# Mutating a nanobody against a CBS domain-containing protein

The starting design is a 126-residue nanobody that sits against a largely helical surface of its target, a CBS domain-containing protein from Bacillota, and holds on mainly through its CDR3 loop. Binding has not been measured: every structure and outcome here is a computed prediction.

Target sequence: MNISFFLTPKKDVVCGLVTSTMRQIIEKMEYHRYTAIPLLDEEGKYVGTITEGDLLWKLKADNCYDSKKLENISLRDVPRHITNVPVSIEANIEDLILASTTQNFVPVVDDQGIFIGIIKRSDIITYCYQLIEGQGLMGKKTSLRAGA

Starting nanobody: QVQLVESGGGLVQAGGSLRLSCAASGRTSRIKAMGWFRQAQGKEREFVATISWSGDRTYYTNSVKGRFTISRDDATNTVYLQMNSLKPEDTAIYYCAASFFGNIYLLRLPEGAVYWGQGTQVTVSS

Modelled complex:
């Protein structure tokens, strides 16, 4: 299975730039109701993940909710505590399954680190569930042995 | 287990219309999308259209946009494919498919399907 099957391409992913301000990103994440988004640099390379928690703790640390001050804080200056580890577009499904055990989405990059898109953990789990249910790996529901 | 049963295929002249039906029965609560594929003689099975289980999202292959409409009847767990302005190249066995993916775009490939119907023949004469 080519992992590109699962890909949500960059054009359909809400991303942040490291040059974005905290105000811009708070509004964007609130509008889209996202708890975490990928961060890109100006060249489109994946540089990390920003979460609502990261933003919240920055607000608390600065004791500041003033819109004018939030316009002056770039995401580059917001500490990040968890960064989703990307996979190559050429990764195999086993690498993808392992990454998804610890990450709610898996960033996908090319050989130069350019962000291509994401793969959602839920899609990987659903695919595995479909294999168990519908494609004969379940000769019976109790048989999960890898006969290959 | 889920069973998918297609009906409504047949012979029709070019420019005509057919309506295909696919009734889903059994343990349908896990289904998140249904769709149609078709397979012409000597060709690989190709995507035609998908619809979300809620009925609010649809996706079509380019060659059928504007001519085919996929819809769903919630009361009967039945998905329909209304095929208008039929062309000889629409001749194929049409298969109903179902998936557990909430993202209906993942049912554009056969690998996205968990259940398949047995197929219904559509023949469009010139």
């Amino acid at each position: 299975m080519n992992i590109s099957f699962f890909l949500t391409p960059k054009k359909d992913v809400v991303c942040g730039l490291v040059t974005s301000t905290m105000r811009q990103i708070i509004e964007k994440m609130e509008y889209h109701r996202y708890t975490a988004i990928p961060l890109l640099d100006e060249e489109g390379k994946y540089v990390g993940t920003i979460t609502e928690g990261d933003l919240l703790w920055k607000l608390k640390a600065d004791n500041c909710y003033d819109s004018k001050k939030l316009e002056n804080i770039s995401l580059r200056d917001v500490p990040r505590h968890i960064t989703n580890v990307p996979v190559s577009i050429e990764a195999n499904i086993e690498d993808l399954i392992l990454a998804s055990t610890t990450q709610n989405f898996v960033p996908v990059v090319d050989d130069q680190g350019i962000f291509i898109g994401i793969i959602k953990r839920s899609d990987i789990i659903t695919y595995c569930y479909q294999l168990i249910e519908g494609q004969g790996l379940m000769g019976k529901k109790t048989s999960l042995r890898a006969g290959a | 287990q889920v069973q998918l049963v297609e009906s409504g295929g047949g012979l029709v002249q070019a420019g005509g219309s057919l309506r295909l039906s696919c009734a889903a029965s059994g343990r349908t609560s896990r289904i998140k999308a249904m769709g149609w594929f078709r397979q012409a003689q000597g060709k690989e099975r190709e995507f035609v259209a998908t619809i979300s289980w809620s009925g609010d999202r649809t996706y079509y292959t380019n060659s059928v946009k504007g001519r085919f409409t996929i819809s769903r009847d919630d009361a009967t767990n039945t998905v329909y494919l209304q095929m208008n302005s039929l062309k000889p190249e629409d001749t194929a066995i049409y298969y109903c498919a179902a998936s557990f993916f909430g993202n209906i775009y993942l049912l554009r490939l056969p690998e996205g399907a968990v259940y398949w119907g047995q197929g219904t023949q559509v023949t469009v004469s010139s």

Residues are numbered sequentially along each chain, with no antibody numbering scheme. The nanobody's F100 and F101 lie along the target helix that carries D123, T126, Y127, Y129, Q130 and E133. Its G112, V114 and Y115 meet the same helix, as does R30 from CDR1. Its L106, L109 and E111 cover the target's N-terminal end, around M1 and F5.

Each variant is made from, and compared with, the best design so far, called the parent.

## S99Q and L106I

What do S99Q and L106I do to affinity for the target? They are predicted to reduce it.

In the parent's CDR3, S99 just grazes target Q130, while L106 rests against target F5 and D123. The variant cannot be placed reliably on the target. Glutamine may need more room than serine, or isoleucine's branch near the backbone may fit poorly, but the effects cannot be separated. Neither mutation is kept.

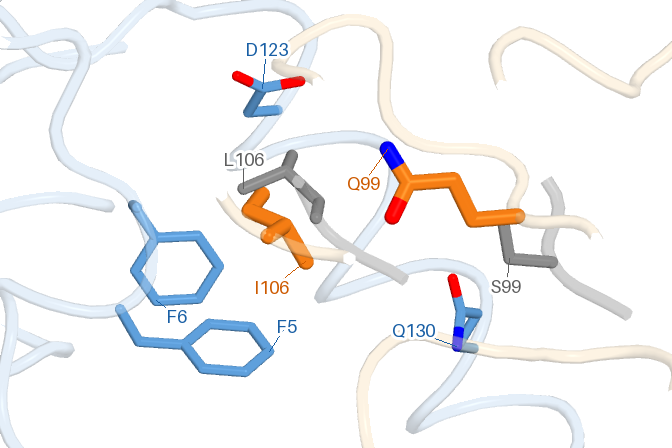
L106I and S99Q are shown with old side chains in gray, new ones in orange, and target F5, F6, D123 and Q130 in blue. The close-ups each come from a single predicted structure, whose polar contacts are dashed; the text follows the consensus of the predictions, so the two can differ.

## L109Y and E111R

Do L109Y and E111R make a better binder, a worse one or an equivalent one? A better one, by prediction.

Y109 lies against target F5 as the leucine did, and R111 keeps the contact with target M1 while also reaching F5. An aromatic ring and a long arginine side chain plausibly cover that phenylalanine more fully. Elsewhere, the nanobody's R57 gains a salt bridge to target D12, and its N103 gains hydrogen bonds to target T8 and D123. This variant becomes the parent.

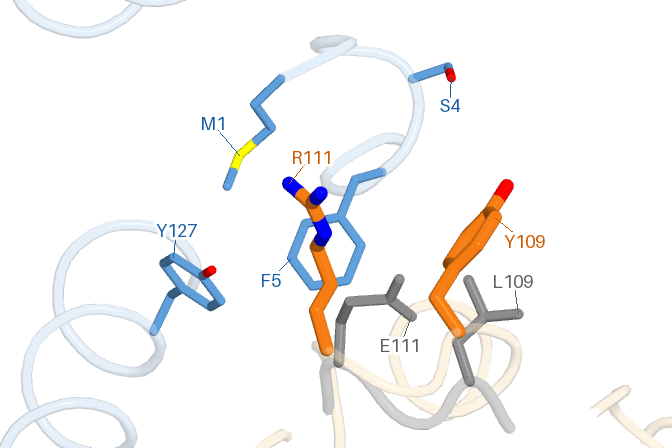
E111R and L109Y are shown with target M1, S4, F5 and Y127.

## F101G and Y105G

Do F101G and Y105G cost anything in binding? Yes, the predicted loss is large.

The parent's F101 touches target F5, D123, T126, Y127 and Q130. Its Y105 lies on the target loop at P9 and D12 and hydrogen-bonds to D12. With glycine at both positions, no dependable binding arrangement emerges. Removing two rings probably strips away contact surface and loosens CDR3. The parent stays.

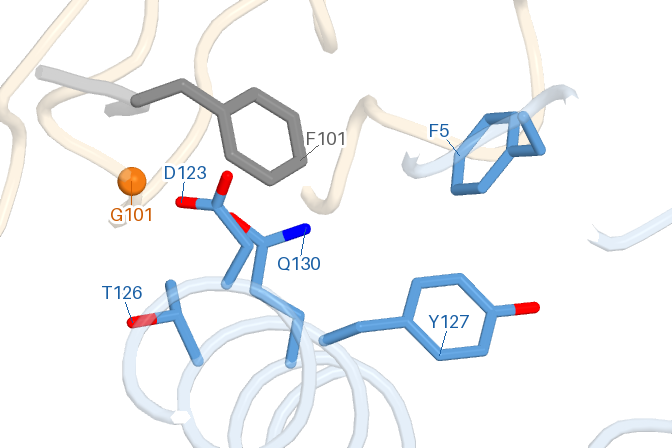
F101G is shown with target F5, D123, T126, Y127 and Q130.

## R111F and G112D

Would the R111F and G112D variant bind more weakly than the parent, or more strongly? Much more weakly, according to the prediction.

The parent's R111 covers target M1 and F5, and the backbone of its G112 hydrogen-bonds to target Q130. The variant's position is uncertain. Aspartate may crowd a spot suited to glycine, and phenylalanine lacks arginine's reach and charge, but neither is tested alone. Both are dropped.

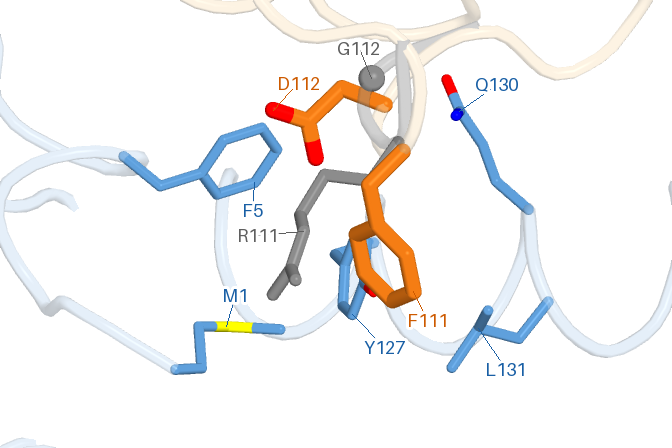
R111F and G112D, laid onto the parent's pose, are shown with target M1, F5, Y127, Q130 and L131.

## F100L

Does F100L disrupt association with the target? Yes, modelled association is severely disrupted.

The parent's F100 lies against target Y129, Q130 and E133, with a backbone hydrogen bond to Q130. With leucine, the nanobody has no well-defined placement. Hydrophobic character alone therefore seems insufficient here, although the contacts do not reveal what leucine lacks. The parent is unchanged.

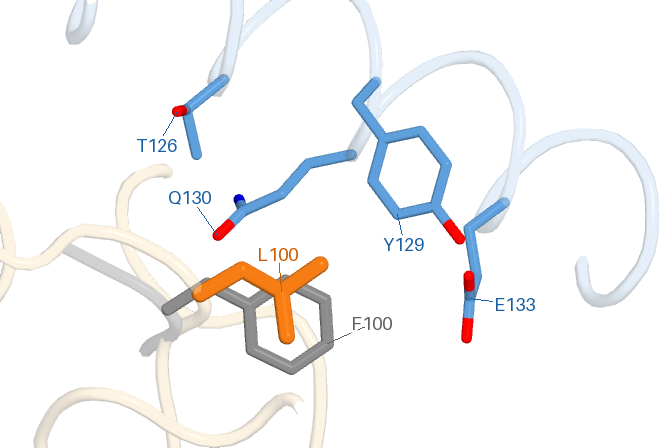
F100L is shown with target T126, Y129, Q130 and E133.

## L106A and G112T

Which binds more tightly, the L106A and G112T variant or the parent? The parent does, by a wide predicted margin.

Its L106 nestles against target F5, F6 and D123, and its G112 backbone bonds to target Q130. No trustworthy complex is found for the variant. Alanine may leave the aromatic patch poorly covered, while threonine may strain a loop shape that glycine allows. Neither is carried forward.

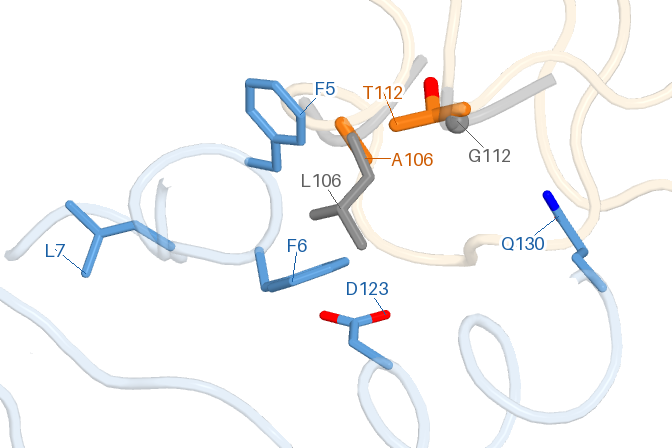
L106A and G112T are shown with target F5, F6, L7, D123 and Q130.

## R57L and Y115A

How do R57L and Y115A affect affinity? They lower the computed affinity.

In the parent, R57 in CDR2 forms a salt bridge with target D12, and Y115 in CDR3 hydrogen-bonds to target E133. Leucine and alanine side chains can make neither interaction, which may be why the variant has no settled position. The parent stands.

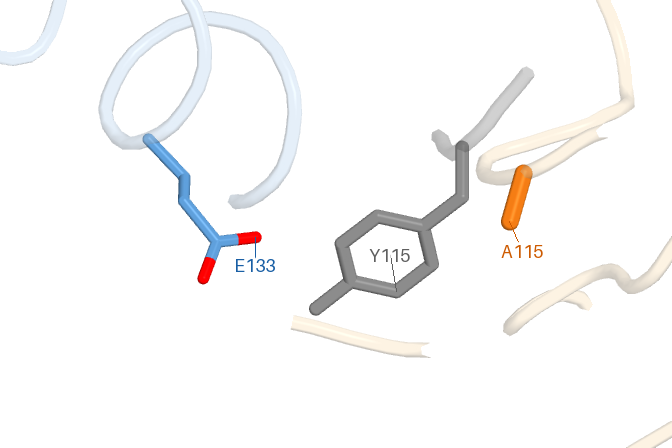
Y115A is shown with target E133.

## R30F

Is the R30F variant a better, worse or equivalent binder? It is predicted to be far worse.

The parent's R30, in CDR1, both leans on target Y129 and hydrogen-bonds to it. Phenylalanine offers a ring but no side-chain donor, and the variant cannot be docked with certainty. The position may prefer a flexible, polar residue. R30 is retained.

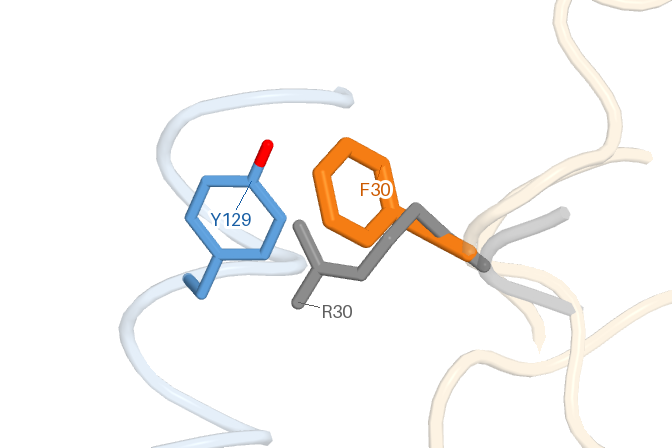
R30F is shown with target Y129.

## F100K and L106M

Is there a binding cost to F100K and L106M? No, predicted binding improves.

Where F100 met target Y129, Q130 and E133, K100 only brushes T126. M106 keeps leucine's contacts with target F5, F6 and D123. The nanobody's N103 gains hydrogen bonds to the backbone of target F6 and L7, while its R30 lets go of target Y129 and its F101 leaves target F5.

Flexible methionine may help the loop settle against the target's N-terminal segment, but neither mutation can be credited alone, and the mixed contact changes do not fully explain the gain. This variant is the new parent.

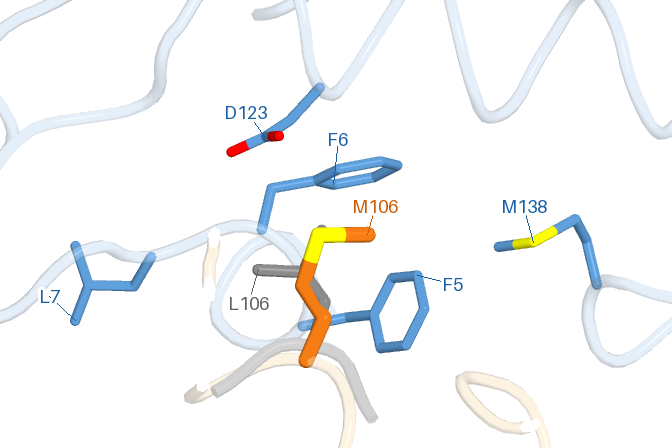
L106M is shown with target F5, F6, L7, D123 and M138.

## R57K and A113G

Would R57K and A113G weaken binding or strengthen it? They are expected to weaken it greatly.

The parent's R57 pairs with target D12, while its A113, in CDR3, makes no consistent contact. The variant lacks a reliable placement. Lysine keeps the charge but not arginine's hydrogen-bonding geometry, and an extra glycine may make CDR3 too mobile. Either could contribute, and both are discarded.

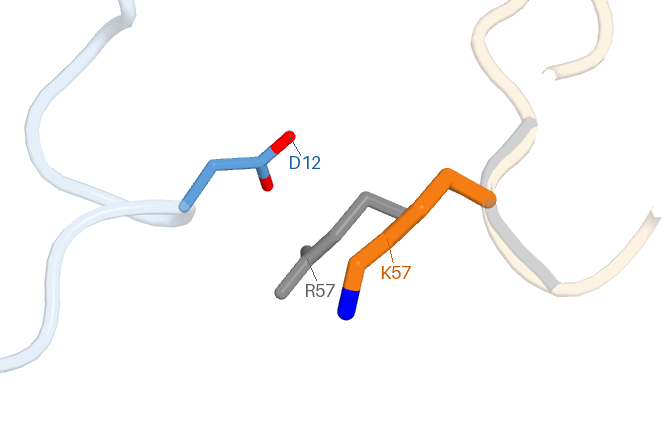
R57K, laid onto the parent's pose, is shown with target D12.

## F101V

Does F101V disturb the association? No, it strongly promotes the modelled association.

F101 touched target T126, Y127 and Q130, whereas V101 sits against D123, T126 and Y127, and the nanobody shifts. Its K100 now contacts target Q130 and makes a backbone hydrogen bond to it, and its R30 regains the bond to target Y129. A compact hydrophobic side chain probably lets the loop seat better along the helix while still providing contact. F101V is carried into the new parent.

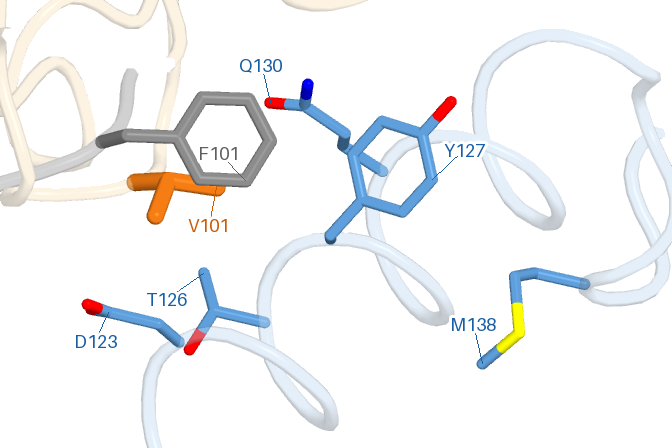
F101V is shown with target D123, T126, Y127, Q130 and M138.

## G102E and V114A

Between the G102E and V114A variant and the parent, which binds more tightly? Neither, as their predicted binding is about equal.

In CDR3, G102 only skims target D123, and E102 skims K120 and D123. A114 touches target Q130 as valine did. The nanobody's R111 gains a backbone hydrogen bond to target Y127, while its K100 no longer rests against target Q130. These small changes may offset each other. The parent is kept.

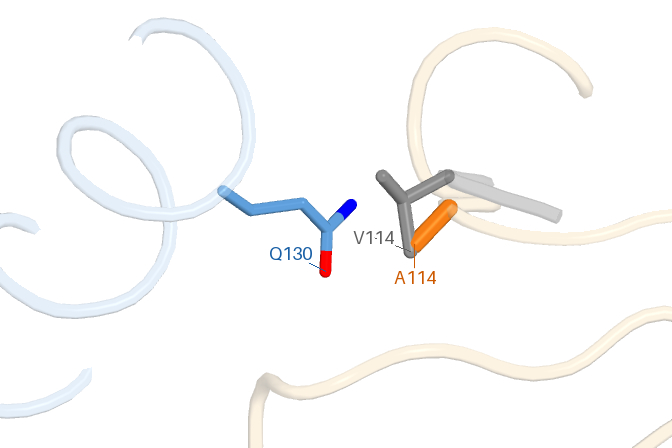
V114A is shown with target Q130.

## R57S and V101F

What happens to affinity with R57S and V101F? It falls sharply in the prediction.

Neither R57 in this parent nor S57 holds a lasting target contact. F101 keeps valine's contacts and adds target Q130. However, the nanobody loses the hydrogen bonds from its K100 backbone to target Q130 and from its N103 to target D123, and its M106 parts from target Y127. The larger ring may displace its neighbors, which would agree with the F101V result, though R57S could contribute. Neither is adopted.

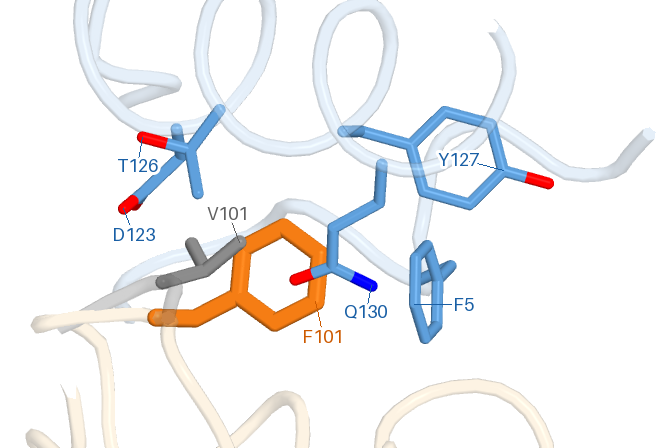
V101F is shown with target F5, D123, T126, Y127 and Q130.

## Y105V and V114T

Do Y105V and V114T give a better, worse or equivalent binder? A much worse one, as modelled.

The parent's Y105 rests on target P9 and D12 and hydrogen-bonds to K11 and D12, while its V114 touches target Q130. The variant's placement is unresolved. Valine lacks tyrosine's reach and hydroxyl, a plausible cause, but the more polar threonine at 114 may also matter. The parent remains.

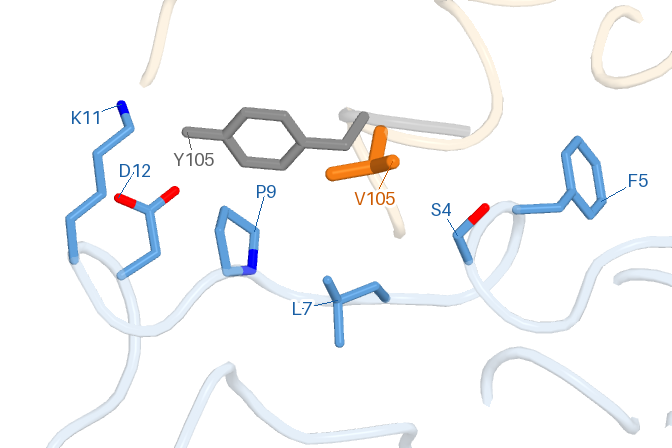
Y105V, laid onto the parent's pose, is shown with target S4, F5, L7, P9, K11 and D12.

## K100Q and Y105L

Do K100Q and Y105L sacrifice any binding? Yes, predicted binding drops.

Q100 keeps lysine's interactions with target Q130, adds contact with Y129, and replaces the salt bridge to E133 with a hydrogen bond. L105 still touches target P9 but loses the bonds to K11 and D12, and the nanobody's N103 loses its bonds to target T8 and D123.

Along the helix, the nanobody's R30, R111 and Y115 gain interactions with target Y129, Y127 and E133, respectively. These apparently do not make up for the losses, and neither mutation is kept.

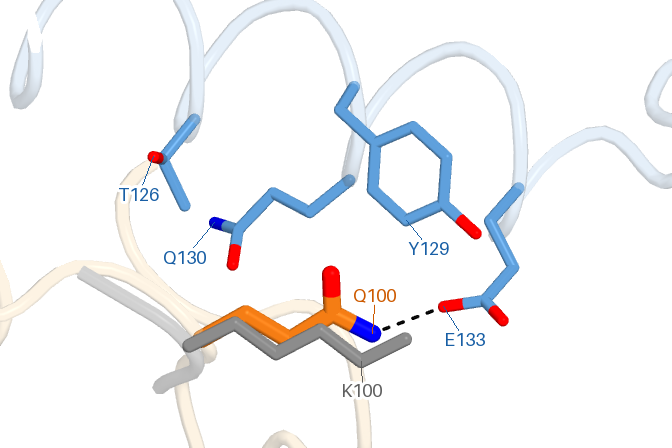
K100Q is shown with target T126, Y129, Q130 and E133.

## The design with F100K, F101V, L106M, L109Y and E111R

The best design overall carries these five CDR3 mutations. It is predicted to bind far better than the starting nanobody, and its interface is modelled with confidence.

Final nanobody: QVQLVESGGGLVQAGGSLRLSCAASGRTSRIKAMGWFRQAQGKEREFVATISWSGDRTYYTNSVKGRFTISRDDATNTVYLQMNSLKPEDTAIYYCAASKVGNIYMLRYPRGAVYWGQGTQVTVSS

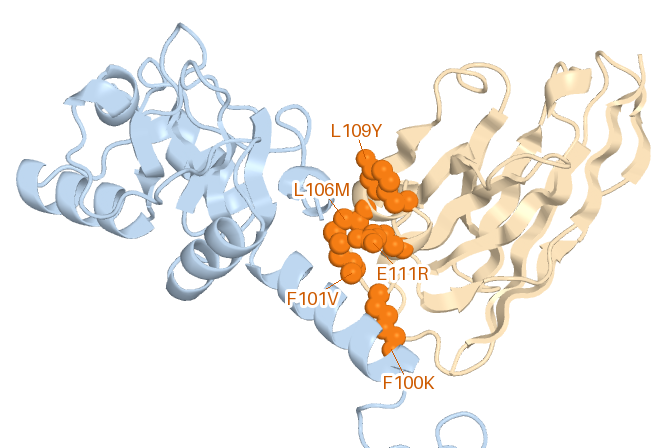
The final complex is shown with the target in pale blue, the nanobody in pale orange, and side chains that differ from the start as orange spheres.

## What this target wants from a binder

The predictions favor a CDR3 that engages three neighboring surfaces. On the target helix from D123 to E133, they favor compact, hydrophobic valine at nanobody position 101, the only gain traced to a single mutation. Around it, the nanobody's S99 and the backbones of K100 and G112 hydrogen-bond to target Q130. K100 also offers a positive charge to target E133, and R30 a hydrogen bond to target Y129.

Over the target's hydrophobic M1, F5 and F6, the favored side chains are long or aromatic, as in the nanobody's M106, Y109 and R111. At the target loop from L7 to D12, they are polar: N103 supplies an amide for hydrogen bonding, and Y105 both a ring and a hydroxyl.

The predictions argue most directly against phenylalanine at nanobody positions 30 and 101 and leucine at 100. Replacing R57, Y105 or G112, or putting isoleucine or alanine at 106, also accompanies weaker predicted binding, although each of those changes is seen only alongside another mutation.